Designing a minibinder against cytochrome c556

The target is cytochrome c556 from Stappiaceae, or possibly one domain of it. The site is a mostly helical surface mixing hydrophobic, polar and charged side chains, together with a neighbouring loop.

Target sequence: MLKTCMRGLAFAVPLFMASSLAIADPVETRQNMMKSVGAATGTLGKMLKGETDYDAALATMAMRVLFTTPSGFVTQFPEGSETGGDTEAAPKIWEDKAGFEKIAMDLQAAALAALPAAGGGLEQLKGAFGPVAQNCKACHEDYRIKKD

Starting binder, 91 residues: EEEEGELYPLLHIESEDYSAILFAMKDKKNWIFFFDVYLKKTEKPGTIPFKGKKFKLSKEEREKIYREGFENLGVSKEEIEKFLEMAKKKQ

A model of the two together, with the target as the first chain:
Amino acid sequence: MLKTCMRGLAFAVPLFMASSLAIADPVETRQNMMKSVGAATGTLGKMLKGETDYDAALATMAMRVLFTTPSGFVTQFPEGSETGGDTEAAPKIWEDKAGFEKIAMDLQAAALAALPAAGGGLEQLKGAFGPVAQNCKACHEDYRIKKD
Amino acid sequence: EEEEGELYPLLHIESEDYSAILFAMKDKKNWIFFFDVYLKKTEKPGTIPFKGKKFKLSKEEREKIYREGFENLGVSKEEIEKFLEMAKKKQ
Repeated sequence: MLKTCMRGLAFAVPLFMASSLAIADPVETRQNMMKSVGAATGTLGKMLKGETDYDAALATMAMRVLFTTPSGFVTQFPEGSETGGDTEAAPKIWEDKAGFEKIAMDLQAAALAALPAAGGGLEQLKGAFGPVAQNCKACHEDYRIKKD
Repeated sequence: EEEEGELYPLLHIESEDYSAILFAMKDKKNWIFFFDVYLKKTEKPGTIPFKGKKFKLSKEEREKIYREGFENLGVSKEEIEKFLEMAKKKQ
């Protein structure tokens, strides 16, 4: 019997599937980590500017994100990820890995030191936030591609 | 910093061995989940982001996040199973 089956051939198109969760490649992963750091920094900044009420639990959680992210973040810059995607990572990261890692560890240390202050009231948070924010700024000045 | 977002704590489990928090953050039409762990004995922090399309995570998705997060920090399977039992009771 002939080629009668050709009409009934169903392509099993694998829909974008099952698991709605994925670990991203290094470029997307470090970008997602920066988004969480940005959300944490923004949360603290709003409290400090009086745009939202001070909340000790939330301030502590935000500062904790700044403490826990840097160690994993620096692992997301393997060789071969200098380009690709919409990366904003500057070439200096790969030219001076030690300097890049030091800034990240300085942020982690500053955030760890700031954890008690974050939950200790708005004035304590204010006193501790400066060193934390300075590390964010320093990293972006040297290791992030400047926007046009 | 331009991105404006809020961190939503979904689970917080504190023990003598670790502190673990699951955060969610809205990212345009998607959600990013951060399983944030601090191992107290070794003072080792770590977080792994997971991207999802919905705020509500299934039981299987939550367990995947917890297993992968602890495995990334070298936590034993026995401790991971203990955590999963505690998380089940709280969720």

The binder meets this site mainly through its four strands. All structures and binding changes here are computed predictions, not experimental observations. Each design is made from the reference, meaning the best design so far, and compared with it. Target residues are always labelled as such, and the rest are the binder's.

1. T47V changes a strand 4 threonine that rests against target T69. The variant is predicted to perform better than the starting binder and becomes the reference. Valine keeps the contact with a methyl in place of the hydroxyl, so this spot probably rewards nonpolar packing.

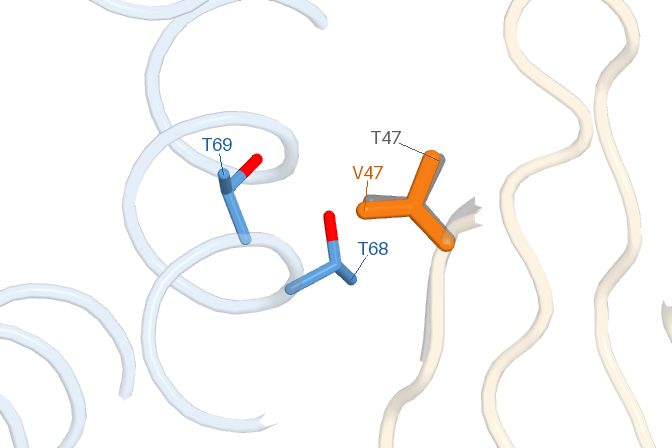
T47V beside target T68 and T69, with the old side chain gray, the new one orange and target residues blue. Throughout, dashed lines are the polar contacts of just the one model drawn; some don't hold up in repeat predictions, and the text doesn't count them.

2. L7F/F50L/E68D alters a loop leucine touching target A39 and two residues that graze target I23. If tested, it should come out behind the reference. F7 reaches further, adding target A40, L58, M61 and A62, while L50 meets target L21 and I23, and D68 has no lasting partner. The added contacts don't explain the loss.

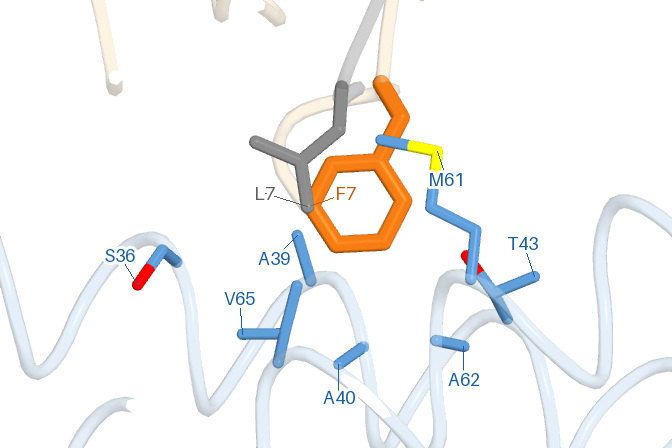
L7F among target A39, A40, M61 and A62.

3. L7Y/E43S/K64Q replaces the same leucine and two residues without stable target contacts. This binder is expected to attach about as firmly as the reference, which stays. Y7 hydrogen-bonds to the backbone of target S36 and A40, and Q64 bonds to target S19. P9 leaves target M61, perhaps offsetting those gains.

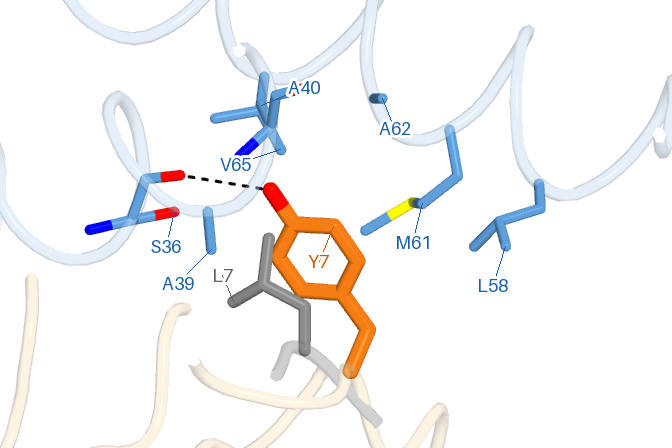
L7Y near target S36, A39, A40 and V65.

4. P49E replaces a strand 4 proline nestled against target T29, N32 and M33. Predicted binding goes down sharply. Glutamate keeps target T29 and hydrogen-bonds to target N32, but loses target M33. A flexible, charged chain is probably a poor replacement for a compact ring that also restrains the backbone.

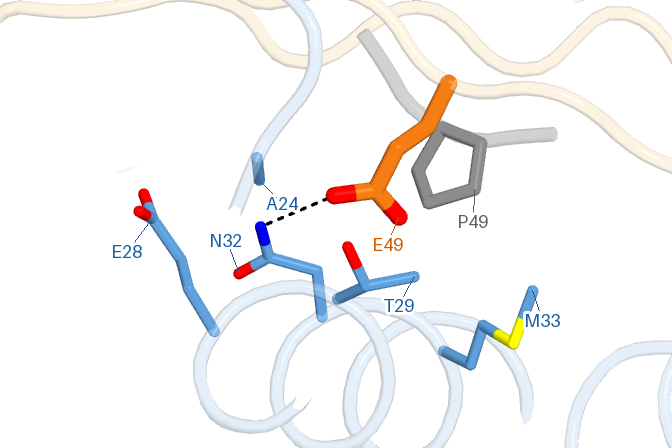
P49E beside target T29, N32 and M33.

5. I32Y changes a strand 3 residue lying against target N32. The variant is predicted to perform worse than the reference. Tyrosine adds a hydrogen bond to target E28, but P49 loses touch with target N32, suggesting that the ring disturbs the neighbouring fit.

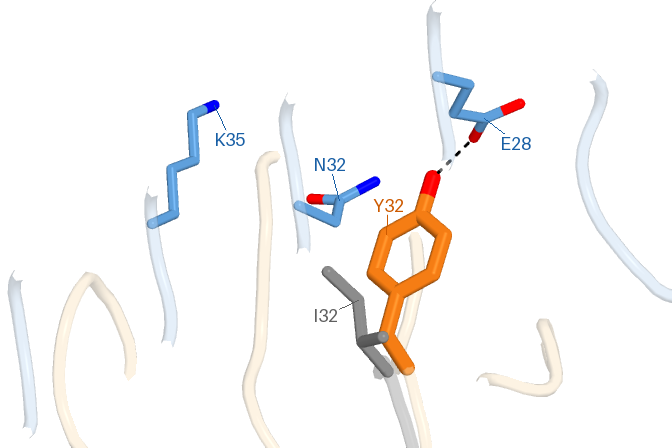
I32Y with target E28, N32 and K35.

6. F34W/D36N/E61D involves two strand 3 contacts: F34 touches target N32 and S36, and D36 forms a salt bridge with target R64 and a hydrogen bond with target T68. E61 has no regular partner. In a test, this design should fall far behind the reference. It cannot be placed reliably on the target, so new contacts are unknown. Extra bulk at 34 and lost charge at 36 are both plausible causes.

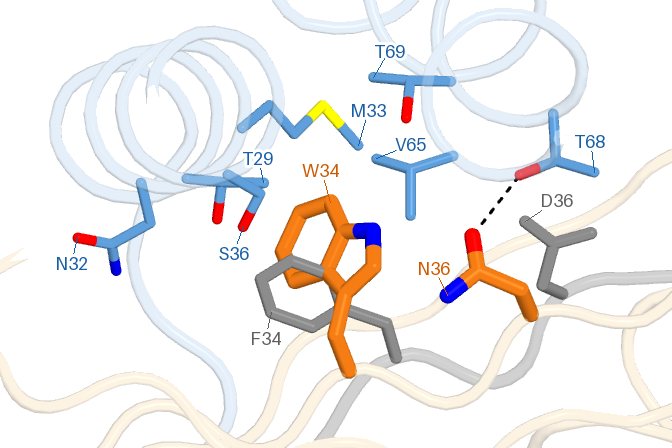
D36N and F34W near target N32, S36, V65 and T68.

7. A20E/Y38H/E61F changes an alanine brushing target R64, a tyrosine against target F67, and the unengaged E61. The binder is expected to attach far less firmly. Its modelled position is too uncertain to interpret, though weakened aromatic packing at 38 is one possibility.

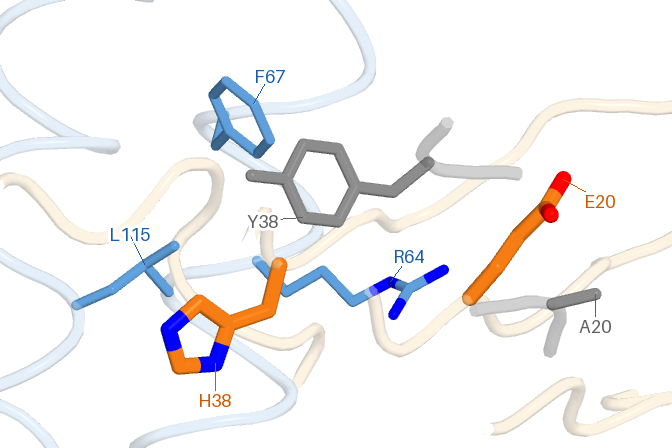
A20E and Y38H, laid onto the earlier design's pose, with target R64, F67 and L115.

8. I32Q/Y38F/K51R alters residues that meet target N32, F67 and E28, respectively, the last through a salt bridge. Computed binding drops steeply. Each keeps its partner, and R51 adds a backbone hydrogen bond to target A22. However, D27 loses its packing against target K35, as does P49 against target N32. These indirect losses may matter, but no single substitution can be blamed.

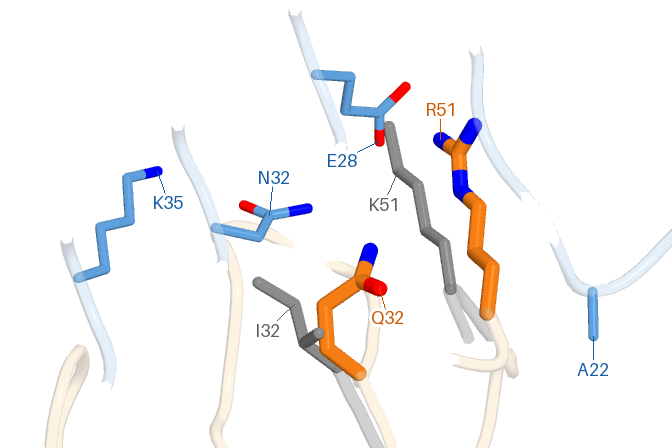
K51R and I32Q with target A22, E28, N32 and K35.

9. F33A trims a strand 3 residue that has no persistent target contact. The variant is predicted to do worse than the reference. Alanine makes no contact either, so the interface offers no explanation. The ring may support the binder's own fold.

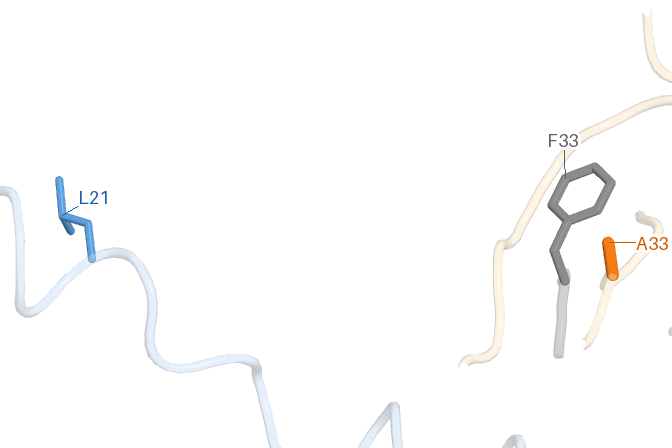
F33A near target L21.

10. M25I changes a strand 2 methionine lying along target K35. If tested, it should come out ahead, and it becomes the reference, with T47V retained. Isoleucine keeps that contact, while L7 gains target A40, M61 and A62, and P45 loses target F67 and S71. Beta-branched residues suit strands, so isoleucine may steady the sheet and adjust how it sits.

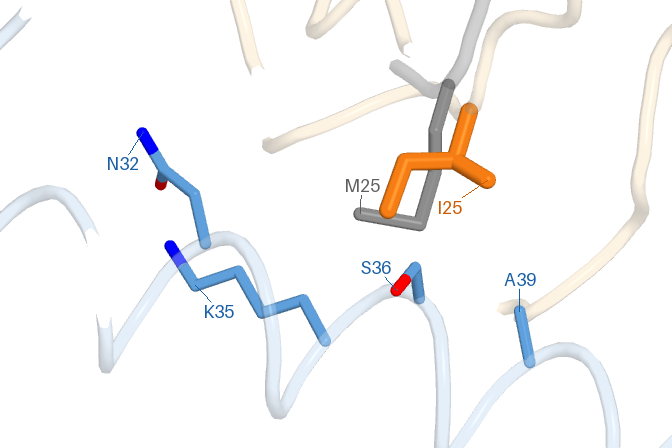
M25I beside target K35, S36 and A39.

11. G5F/L57Y/K64L changes residues with only glancing contacts: G5 with target A39 and T43, the others with target L21. The binder is expected to hold less firmly. F5 meets target K35 and A39, Y57 finds no stable partner, and L64 skims target F16. L7 loses target M61, which may contribute.

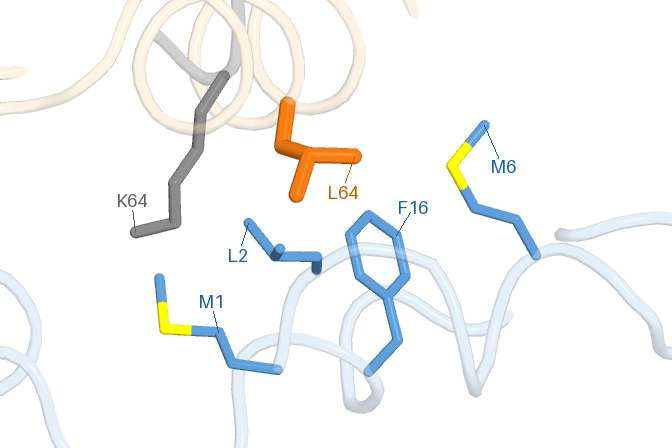
K64L, with the old binder laid onto the new pose, near target M1, L2, M6 and F16.

12. K54N changes a loop lysine that does not engage the target. Predicted binding stays flat, and the reference is unchanged. Asparagine is equally unengaged, consistent with a position outside the interface.

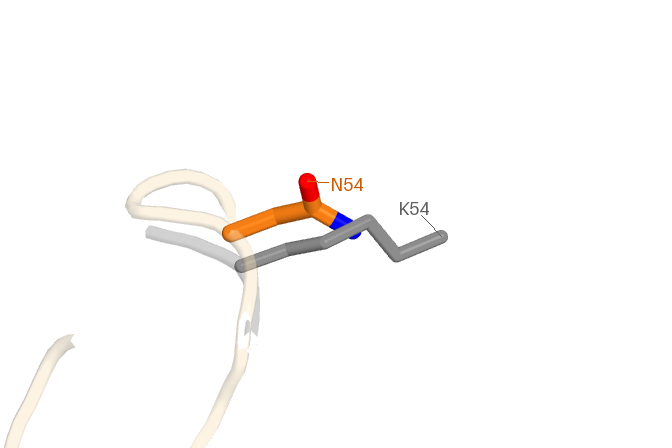
K54N, with no target residue close enough to draw.

13. F34Q removes the ring lying over target N32 and S36. The variant is predicted to perform on par with the reference and is not kept. Glutamine hydrogen-bonds to target S36 and T69, so polar bonding may compensate for the lost ring on this polar patch.

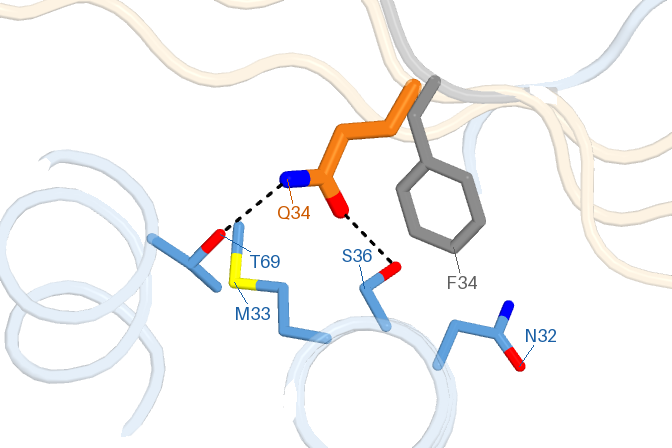
F34Q with target N32, M33, S36 and T69.

14. I21E/D27K/P49R changes I21, which touches target M61 and R64, the aspartate paired with target K35, and the proline against target T29, N32 and M33. It should test far behind the reference. The binder shifts, and although E21 forms a salt bridge with target R64, S19 and D36 lose hydrogen bonds to that arginine. K27 puts a positive charge beside target K35, and R49 loses target T29. Repulsion and proline loss are both likely contributors.

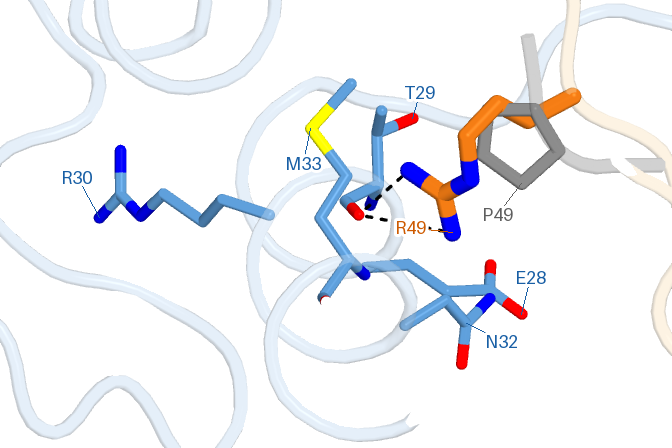
P49R among target T29, N32 and M33.

15. F50L, now alone, changes a strand 4 ring touching target I23. The binder is expected to attach with about equal firmness, so F50 stays. Leucine only brushes target A22, suggesting that the ring's contact adds little. Design 2's loss may therefore lie with its other substitutions, although the reference has since changed.

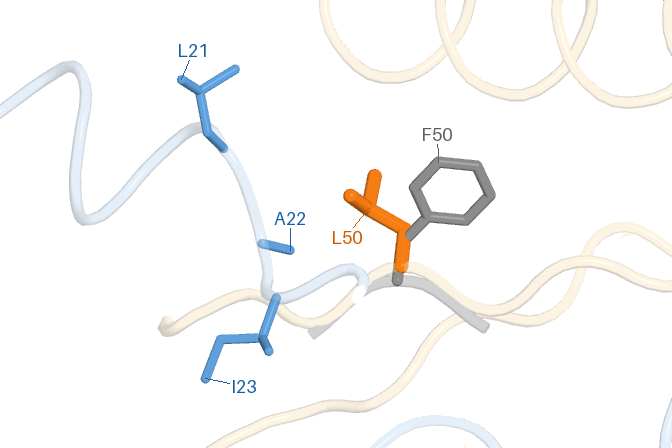
F50L beside target L21, A22 and I23.

16. G5M adds a side chain to the loop glycine that skims target A39 and T43. Modelled binding stays level, and the substitution is not kept. Methionine reaches target K35 and E4 meets target K46, but such peripheral contacts between flexible chains are probably worth little.

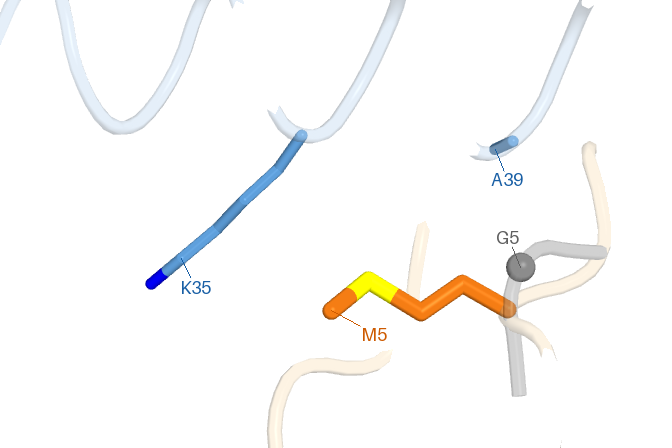
G5M near target K35 and A39.

17. F23V shrinks a strand 2 residue seated against target S36, M61 and V65. The variant is predicted to perform far worse than the reference. Valine retains only target M61, while L7 loses that methionine and V47 loses target T69. A large ring seems necessary to fill this largely hydrophobic patch and seat the surrounding interface.

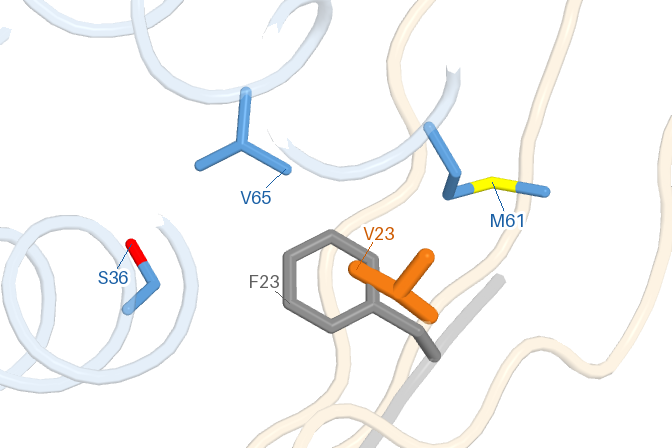
F23V facing target S36, M61 and V65.

18. I25M/D36E/G46L restores methionine beside target K35, lengthens the aspartate bonded to target R64 and T68, and replaces a glycine grazing target T68. If tested, it should trail the reference by a wide margin. M25 still touches target K35, and L46 has no lasting contact. E36 keeps the salt bridge and the bond to target T68 but loses the backbone hydrogen bond to target R64. Undoing M25I probably costs something, and the longer acid or the bulk at 46 may add to it.

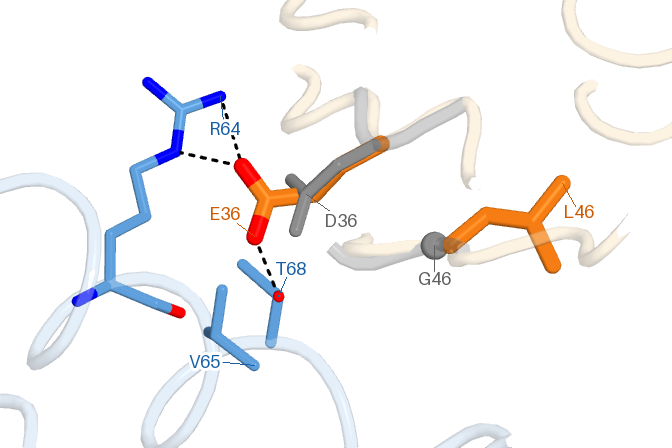
D36E and G46L with target R64, V65 and T68.

19. E3K/F23Y/P45I changes an unengaged loop residue, the ring against target S36, M61 and V65, and a strand 4 proline touching target T68. The binder is predicted to attach more firmly and becomes the reference. Y23 keeps the ring's contacts and hydrogen-bonds to target S36, I45 spans target F67, T68 and S71, and K3 remains free. Nearby, V47 moves from target T69 to target T68, and P49 trades target N32 and M33 for a backbone hydrogen bond with target I23. Y23 and I45 are both plausible contributors, but neither is tested alone.

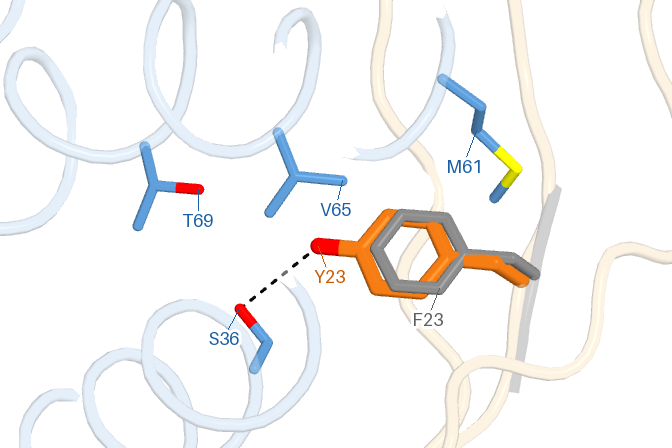
F23Y facing target S36, M61, V65 and T69.

The best design overall is design 19, which carries E3K/F23Y/M25I/P45I/T47V. It is predicted to bind far better than the starting binder, and its interface is modelled with confidence.

Final sequence: EEKEGELYPLLHIESEDYSAILYAIKDKKNWIFFFDVYLKKTEKIGVIPFKGKKFKLSKEEREKIYREGFENLGVSKEEIEKFLEMAKKKQ

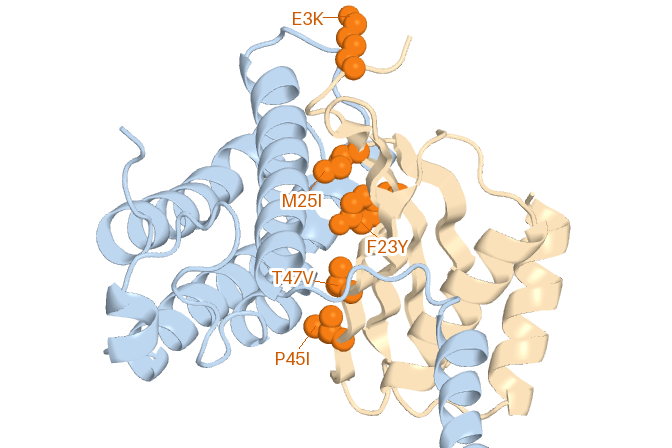
The final complex, with the target pale blue, the binder pale orange and the side chains that differ from the start as orange spheres.

The predictions favor an aromatic ring at binder position 23, covering target M61 and V65, with tyrosine also able to bond to target S36. They favor beta-branched hydrophobic residues on the strands: isoleucine at 25 and valine at 47 each help alone, and isoleucine at 45 may help too. Proline is preferred at 49 and isoleucine at 32. The best design also keeps complementary charges, with D27 at target K35, D36 at target R64 and K51 at target E28, plus Y38 against target F67, though these positions are only varied in combinations.

Position 34 accepts phenylalanine or glutamine, and positions 5, 50 and 54 tolerate the single substitutions tried. The predictions argue against shrinking the rings at 23 or 33, putting a charge at 49 and, less certainly, altering D36 or facing target K35 with another lysine. Extra contacts alone are a poor guide, especially when existing ones are lost in exchange.